# Reading a nanobody interface on an OmpA-like domain, one substitution at a time

The surface this binder covers is rich in arginine, with small greasy patches and a few acidic residues set between the positive charges. It belongs to an OmpA-like domain-containing protein from Pseudomonadota; domains of this family typically bind peptidoglycan in the bacterial cell wall. The binder is a nanobody of 115 residues. Both the structures and the changes in binding described here are a computational model's predictions, not observations.

Target sequence: MTPTGRTRIDNTLAELKSSGIRLRSISIVGHTDPIGSLEFNQRLSVARANSVRDYLVAQGVPANIIQTEGRGPSELKVTEADCRAQGKAKNRTALIACYEPNRRVDIRAAGEQGG

Starting nanobody sequence: EVQLVESGGGLVQAGESLRLSCAASGSLFGVLDMGWYRQPPGKQREGVAAIMFLGDTLYAESVKGRFAISKANAKNTVYLQMNSLRPEDTAVYYCKVALSSSSYWGQGTQVTVSS

A model of the two together, with the target as the first chain:
């Protein structure tokens, strides 16, 4: 199995299940690159985070400890300035490829050791 | 690796319909969403529609009610049904597949709507 996206989600889930940590919250934040309208990207980032939440619930995570948020393109890992500094903004196609790391979902779990 | 091939574009009259297809190949585990973007002449690429891996859909306001995104998981194919086409829908349409930390684009298919 080599899926690049869901493998990370599945690994996170496996760690949560095996940890012995009593989970109190899971935060899922969706992000986009800046391609397209801000309005569409905001809605896409929310939908992306919600889809990950729904997957976790289907795998046995309680829904009431999961919070989702979409931040659209407001927190870029790689900006246009970064791409230009790396020589990766010579044309639109190169810039779009350079933005790829911005398309992500961040998952953070918090809990306390049981006992 | 994911490879995407769009088809179904062409020249149509205003009010007519087209159906775009995007066939995906390669490693598709971990896909979070698939979607369609378009680039009108002289404008930036914009989001049109997305479908989450669990089936939820999202549309740009300009196409809501006229366009419908769907997928056939057995064929690894996403579709865009475009009804009631208008000249402003003229664009190159791109298929996109997103994983949690990467994304892939097709080469695009031209849709031209004449009045």
């Amino acid at each position: 199995m080599t899926p690049t996206g869901r493998t990370r989600i599945d690994n996170t889930l496996a760690e949560l299940k095996s940890s012995g940590i009593r989970l109190r919250s899971i935060s899922i934040v969706g992000h986009t690159d800046p391609i397209g309208s801000l309005e569409f990207n905001q809605r896409l980032s929310v939908a992306r985070a919600n889809s990950v939440r729904d997957y976790l619930v289907a795998q046995g995570v309680p829904a009431n400890i999961i919070q989702t948020e979409g931040r659209g393109p407001s927190e870029l890992k790689v900006t246009e300035a970064d791409c230009r500094a790396q020589g990766k903004a010579k044309n639109r196609t190169a810039l779009i490829a350079c933005y790829e790391p911005n398309r992500r979902v961040d998952i953070r779990a918090a809990g306390e050791q049981g006992g | 690796e994911v490879q995407l091939v769009e088809s179904g574009g062409g020249l149509v009259q205003a009010g007519e319909s087209l159906r775009l297809s995007c066939a995906a190949s390669g490693s598709l585990f971990g896909v979070l969403d698939m979607g369609w973007y378009r680039q009108p002449p002289g404008k930036q690429r914009e989001g049109v529609a997305a479908i989450m891996f669990l089936g939820d859909t999202l549309y740009a306001e300009s196409v809501k009610g006229r366009f419908a995104i769907s997928k056939a998981n057995a064929k690894n194919t996403v579709y865009l049904q475009m009804n009631s086409l208008r000249p402003e829908d003229t664009a190159v349409y791109y298929c996109k597949v997103a994983l949690s930390s990467s994304s892939y684009w097709g080469q695009g298919t031209q849709v031209t709507v004449s009045s």

Numbering runs sequentially along each chain, so it won't match the usual antibody schemes.

In the starting model, the CDR2 loop supplies most of the greasy contact. Binder L58 sits against target F40, R43 and L44, while binder M52 and F53 cover target A47, S51, R6 and Y55. Binder D33 in CDR1 forms a salt bridge with target R48. In CDR3, binder K96 pairs with target D33 but also lies near target R103, a like charge. The framework helps too: binder R45 rests on target I35, and binder W105 on target I96.

Each mutant below is compared with the current lead, which at first is the starting design.

## L99P

This mutant carries the substitution L to P at position 99, in CDR3. Predicted binding is greatly reduced, and the starting design stays the lead. Before the change, binder L99 rests against target T4. Afterwards the model can't place the binder with any confidence, so there are no new contacts to interpret. Proline restricts the backbone, and a likely reason is that the loop can no longer hold the shape it needs.

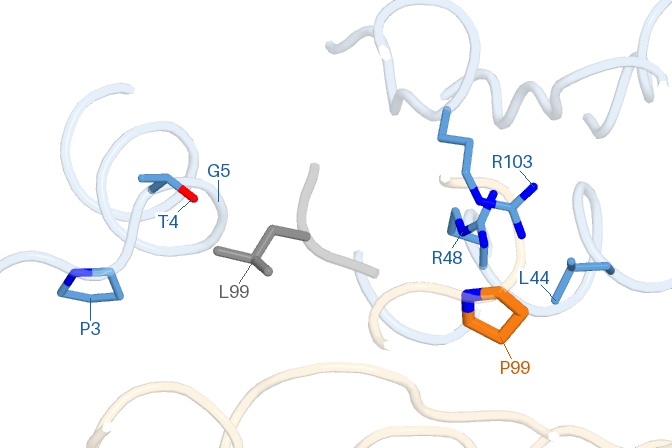
Close-up of L to P at position 99, laid onto the earlier design's pose, with the old side chain gray, the new one orange, and target residues P3, T4, G5, L44, R48 and R103 blue. Here and below, any dashes link polar atoms that lie close in one sampled model; the text counts only contacts that most of the models share.

## V31I

Here the substitution is V to I at position 31, in CDR1. The mutant scores far below the current lead, which is unchanged. Binder V31 has no lasting contact with the target to begin with, and the mutant gets no reliable placement. The contacts therefore don't explain the result. It is a surprisingly large predicted penalty for one extra carbon on a greasy side chain.

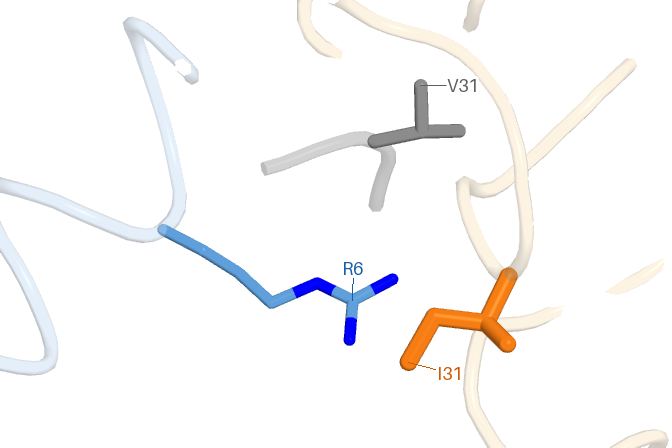
Close-up of V to I at position 31, laid onto the earlier design's pose, with target residue R6 drawn.

## D33P

The substitution is D to P at position 33, also in CDR1. The modelled interface deteriorates badly, and the lead stays as it was. Binder D33 starts out in a salt bridge with target R48. Proline has no charge, so it can't replace that pairing, which probably accounts for at least part of the loss. Once again, the model finds no trustworthy pose for the mutant.

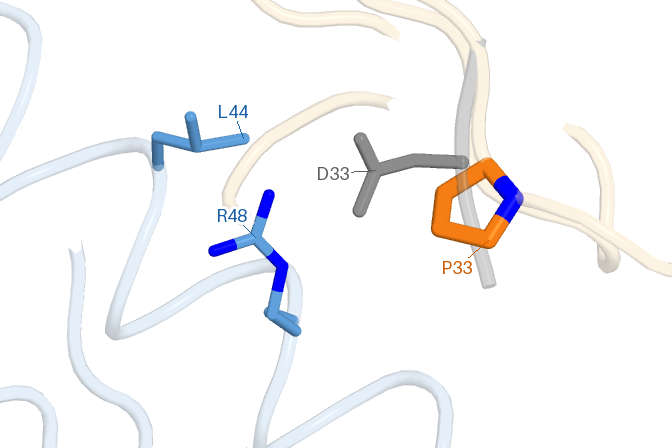
Close-up of D to P at position 33, laid onto the earlier design's pose, with target residues L44 and R48 drawn.

## L54K

This mutant swaps L to K at position 54, in CDR2. Predicted binding is essentially unchanged, so the substitution isn't carried forward. Both side chains sit against target D54, and lysine brings a charge opposite to that aspartate. Around it, binder F53 loses its contacts with target S51 and Y55, while binder L32 gains one with target V52 and binder S103 gains a hydrogen bond to target E100. The favorable charge may roughly offset the lost contacts.

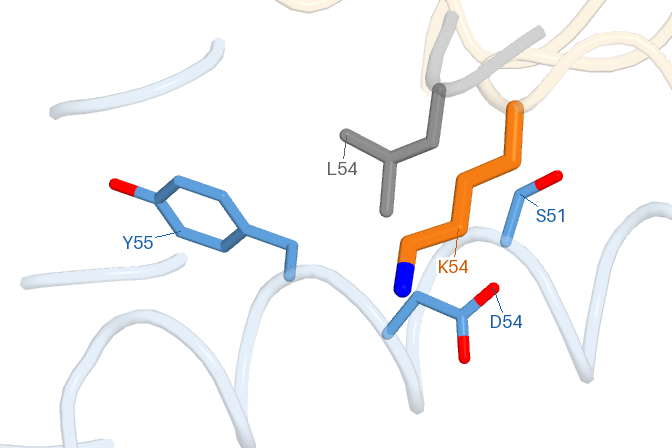
Close-up of L to K at position 54, with target residues S51, D54 and Y55 drawn.

## F29S

The substitution is F to S at position 29, in CDR1. Predicted binding is improved, and this mutant becomes the current lead. Binder F29 makes no lasting contact with the target, and its serine replacement only grazes target R8. That is too little to explain the gain. One cautious inference is that a small polar residue suits this spot better than a large aromatic ring with nothing to rest on.

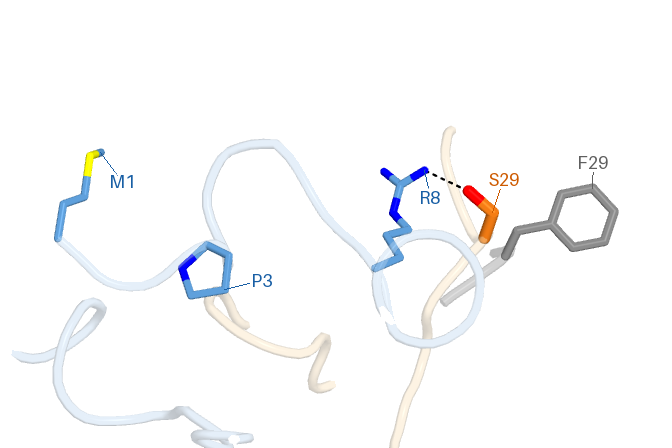
Close-up of F to S at position 29, with target residues M1, P3 and R8 drawn.

## S103D

Now the substitution is S to D at position 103, in CDR3, made on the lead that carries S29. The mutant scores below that lead, which is kept. Binder S103 holds target E100 through a backbone hydrogen bond, and also touches and hydrogen-bonds target R103. Aspartate gains a salt bridge with target R103, but the bond to target E100 disappears and the new charge sits near target D33, another acid. Losing the first and adding the second probably costs more than the salt bridge returns.

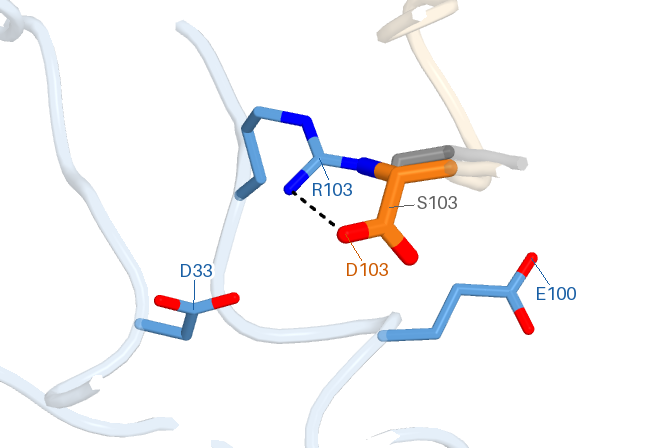
Close-up of S to D at position 103, with target residues D33, E100 and R103 drawn.

## L58S

This mutant has the substitution L to S at position 58, in CDR2. Predicted binding is much weaker, and the lead doesn't change. Binder L58 covers target F40 and L44 and lies along target R43. Serine is smaller and polar, so it likely can't fill that greasy site. The model no longer settles on a dependable pose, which leaves the mutant's own contacts unknown.

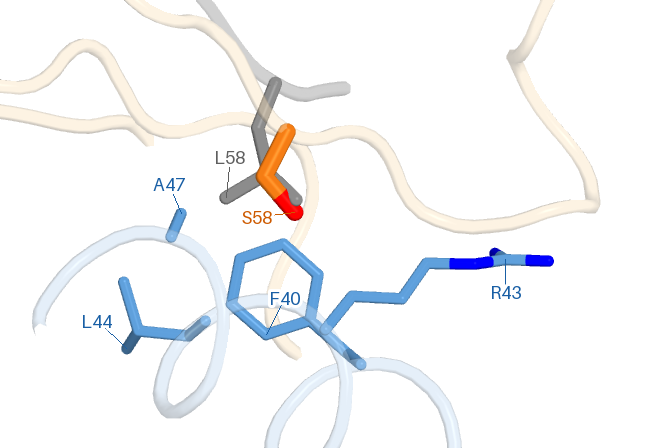
Close-up of L to S at position 58, with target residues F40, R43, L44 and A47 drawn.

## A98L

The substitution is A to L at position 98, in CDR3. The modelled interface improves, and leucine is carried forward in the new current lead. Binder A98 makes only slight contact with target R48, whereas L98 lies firmly against both target R48 and R103. Binder Q44 also comes to rest on target R92. The price is the salt bridge between binder K96 and target D33, which is lost. The larger greasy side chain seems to repay that by covering the carbon-rich stretches of the two arginines.

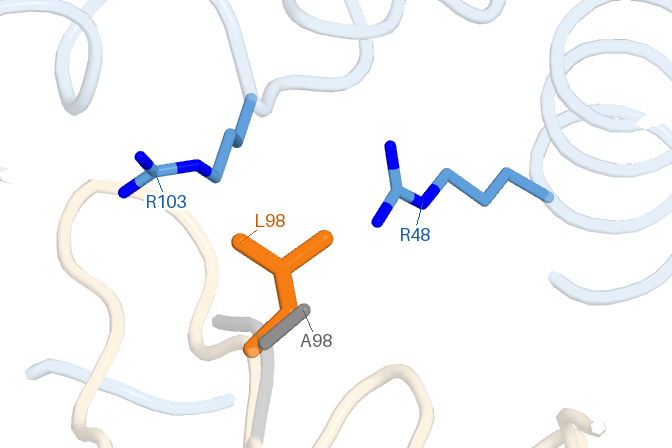
Close-up of A to L at position 98, with target residues R48 and R103 drawn.

## S103N

Position 103 in CDR3 changes again, this time S to N, on the lead with S29 and L98. The mutant scores far below it, and serine stays. Asparagine keeps the hydrogen bond to target R103 and sits against that residue, but the backbone hydrogen bond to target E100 is gone. Binder L98 also loses its contact with target R103. The aspartate mutant lost the same bond to target E100, so a plausible reading is that larger side chains here disturb the backbone's hold on that residue.

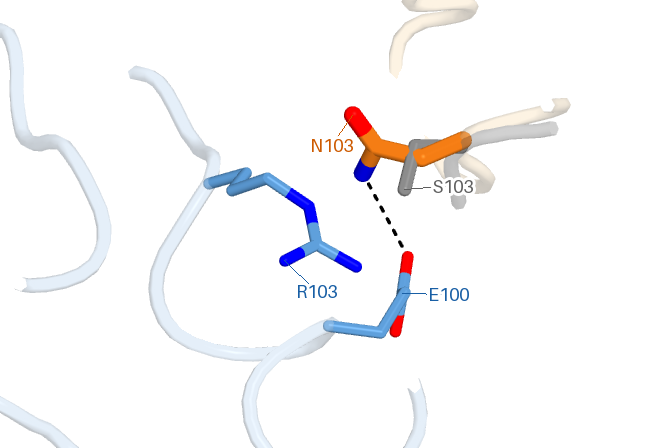
Close-up of S to N at position 103, with target residues E100 and R103 drawn.

## L54D

This mutant makes the substitution L to D at position 54, in CDR2. Predicted binding is reduced, and L54 remains in the lead. Where leucine rests on target D54, aspartate moves into contact with target S51 and leaves two negative charges close together. Repulsion between them is the likely reason. The inference fits the earlier lysine mutant, whose positive charge at the same position was tolerated.

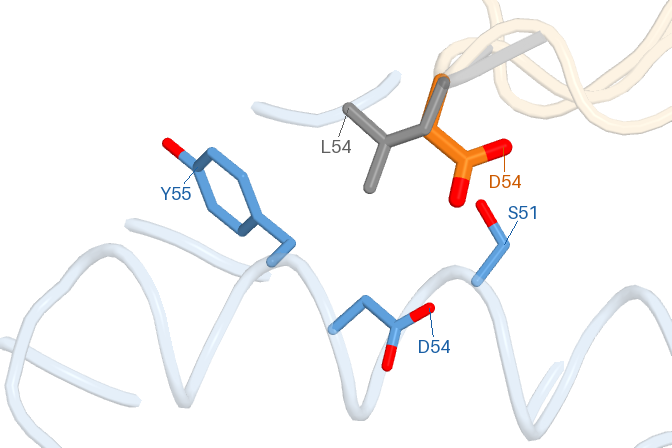
Close-up of L to D at position 54, with target residues S51, D54 and Y55 drawn.

## L98V

The substitution is L to V at position 98, in CDR3. The mutant scores below the current lead, so leucine is kept. Valine is shorter, and the firm contact with target R48 and R103 shrinks to a light touch. There are gains elsewhere: binder Q44 hydrogen-bonds target R92, and binder K96 recovers its salt bridge with target D33. These don't make up the predicted loss, which suggests that the reach of leucine matters more here.

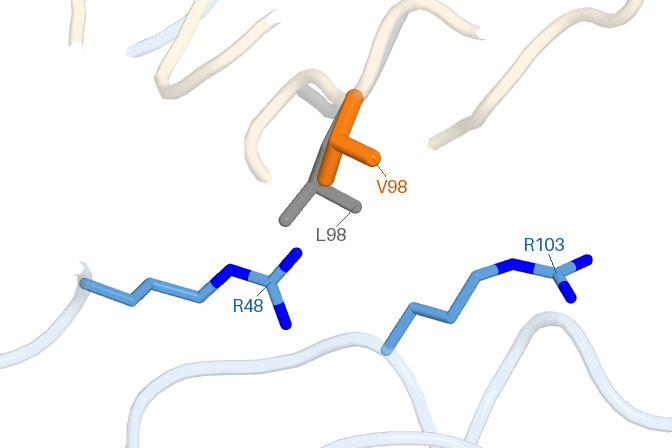
Close-up of L to V at position 98, with target residues R48 and R103 drawn.

## S29Q

Here S becomes Q at position 29, in CDR1. Predicted binding is about the same, and the lead keeps its serine. In the current lead, the backbone of binder S29 hydrogen-bonds target R6. With glutamine that bond is gone, leaving only passing contact with target T4 and R6. The model seems to place little weight on this bond, and it accepts either polar side chain.

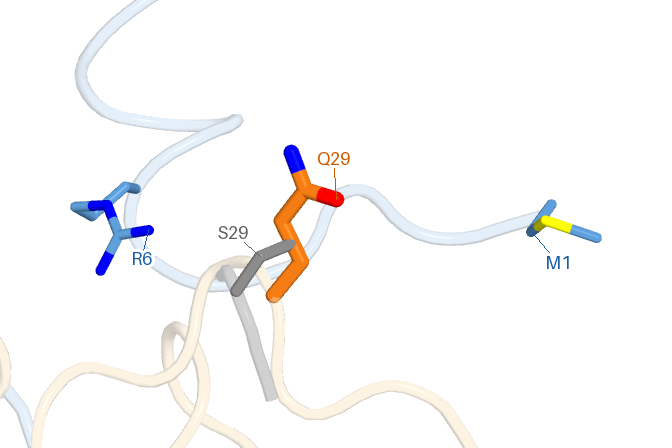
Close-up of S to Q at position 29, with target residues M1 and R6 drawn.

## K96D

This substitution is K to D at position 96, in CDR3, and it reverses the charge. Predicted binding is improved, and the mutant becomes the current lead. Binder K96 has been sitting near target R48 and R103, both of the same charge as itself. Binder D96 instead forms a salt bridge with target R103 and rests against it. Nearby, binder L98 reaches target R104, and binder S103 gains a hydrogen bond to target E100, while binder S102 loses its own backbone bond there. Relief from the crowding of positive charges is a reasonable explanation.

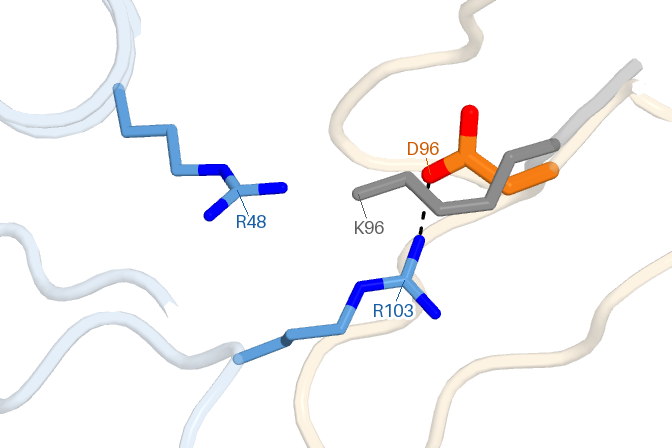
Close-up of K to D at position 96, with target residues R48 and R103 drawn.

## S101A

The substitution is S to A at position 101, in CDR3. The mutant is predicted to bind about as well as the current lead, which stays in place. Both serine and alanine rest against target R8. All that goes is a hydroxyl group, and it has no listed hydrogen bond to the target, so the lack of change makes sense.

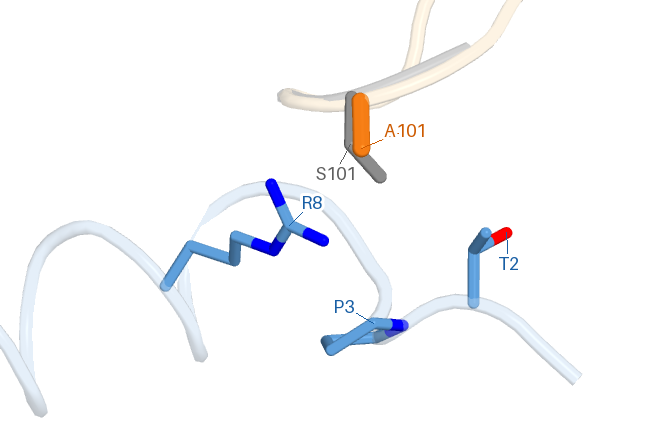
Close-up of S to A at position 101, with target residues T2, P3 and R8 drawn.

## L98Y

Position 98 in CDR3 now changes from L to Y. Predicted binding falls sharply, and leucine stays in the lead. Tyrosine still touches target R48 and R103, but trades target R104 for V105. The neighbors suffer: binder M52 loses target R48, binder L54 loses target Y55, and binder D96 no longer rests against target R103. The bulkier ring probably pushes the surrounding contacts out of place.

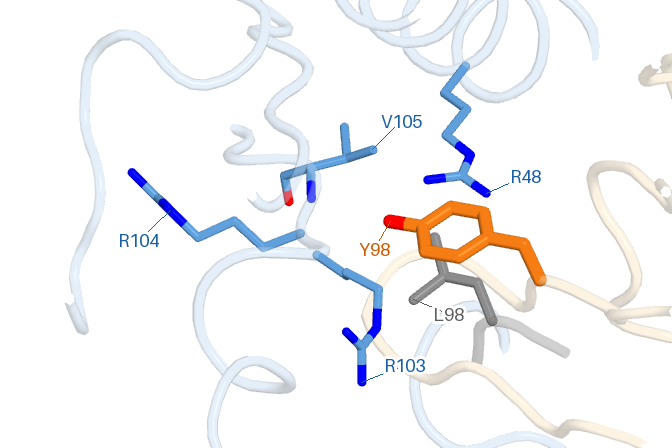
Close-up of L to Y at position 98, with target residues R48, R103, R104 and V105 drawn.

## D96N

This mutant carries the substitution D to N at position 96, in CDR3. Predicted binding is unchanged to any meaningful degree, and the lead keeps its aspartate. Asparagine has no charge, so the salt bridge with target R103 gives way to a faint contact, and binder S103 loses a hydrogen bond to target E100. The salt bridge therefore appears to add little. What aspartate and asparagine share is the absence of lysine's positive charge.

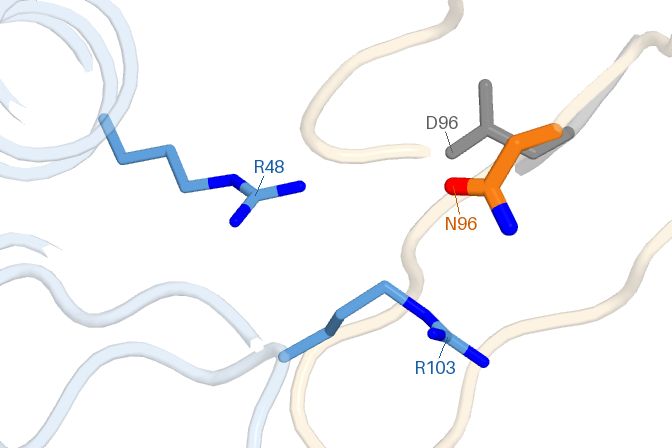
Close-up of D to N at position 96, with target residues R48 and R103 drawn.

## Y59A

The substitution is Y to A at position 59, in CDR2. The mutant scores level with the current lead, and tyrosine is retained. In both versions the contact is a hydrogen bond from the binder's backbone to target R43. Because the side chain doesn't make that bond, trimming it away plausibly costs nothing.

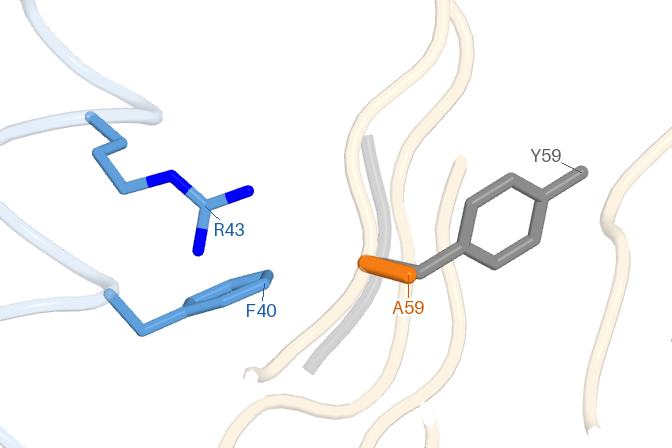
Close-up of Y to A at position 59, with target residues F40 and R43 drawn.

## S100G

Here the substitution is S to G at position 100, in CDR3. Predicted binding stays about the same, so the lead is unaltered. The side chain of binder S100 hydrogen-bonds the backbone of target G5; glycine has no side chain to do so and makes only slight contact. Binder L98 also loses target R103. In exchange, binder L32 reaches target G5 and binder S101 hydrogen-bonds target R8, which may balance the account.

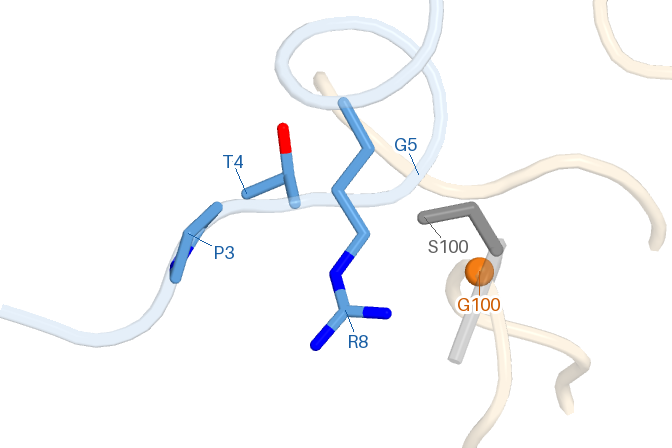
Close-up of S to G at position 100, with target residues P3, T4, G5 and R8 drawn.

## D96S

The substitution is D to S at position 96, in CDR3. The mutant is predicted to be on a par with the current lead, which isn't replaced. Serine makes no lasting contact with the target, so both the salt bridge and the contact with target R103 are gone. As with asparagine, the score holds. This supports the inference that removing lysine matters more than what takes its place.

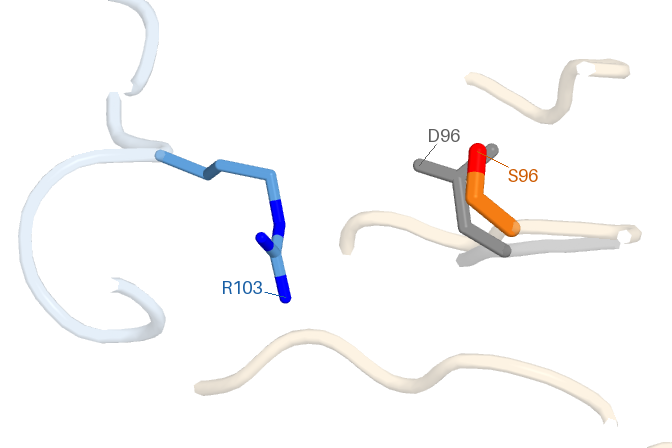
Close-up of D to S at position 96, with target residue R103 drawn.

## The overall best design

The best design is the lead set by K96D. It carries three substitutions relative to the start: F to S at position 29, A to L at position 98 and K to D at position 96. It is predicted to bind far better than the starting design, and the model is confident in its interface.

Final nanobody sequence: EVQLVESGGGLVQAGESLRLSCAASGSLSGVLDMGWYRQPPGKQREGVAAIMFLGDTLYAESVKGRFAISKANAKNTVYLQMNSLRPEDTAVYYCDVLLSSSSYWGQGTQVTVSS

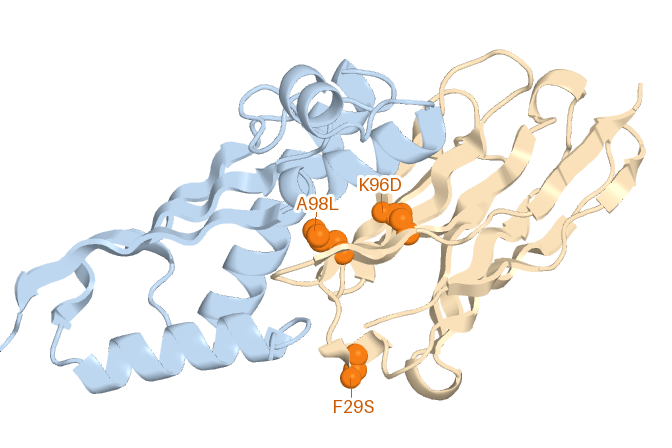
The whole final complex, with the target pale blue, the binder pale orange, and the side chains that differ from the start shown as orange spheres.

## What this target wants from a binder

The predictions favor a greasy, well-filled CDR2. Leucine at binder position 58 covers target F40, R43 and L44, and the small polar serine fails there. Binder position 54 faces target D54, where leucine and lysine score alike but an acid does worse.

In CDR1, they favor keeping the aspartate at position 33, which pairs with target R48; proline is the only alternative tried. Position 29 does better with serine or glutamine than with phenylalanine, though the contacts don't clearly say why. Position 31 is best left as valine, for reasons that remain unexplained.

In CDR3, position 98 calls for a greasy side chain of the right size against target R48 and R103. Leucine suits it, alanine and valine are too small, and tyrosine appears too bulky. Position 103 favors serine, whose backbone holds target E100; aspartate and asparagine both lose that bond. At position 96, the thing to avoid is a positive charge beside the target's arginines, since aspartate, asparagine and serine all score alike. Proline at position 99 is also best avoided.

Positions 59, 100 and 101 tolerate trimming, which makes them reasonable places to adjust other properties. Binder R45 and W105 appear to support the interface from the framework, but neither has been varied, so their importance is still an open question.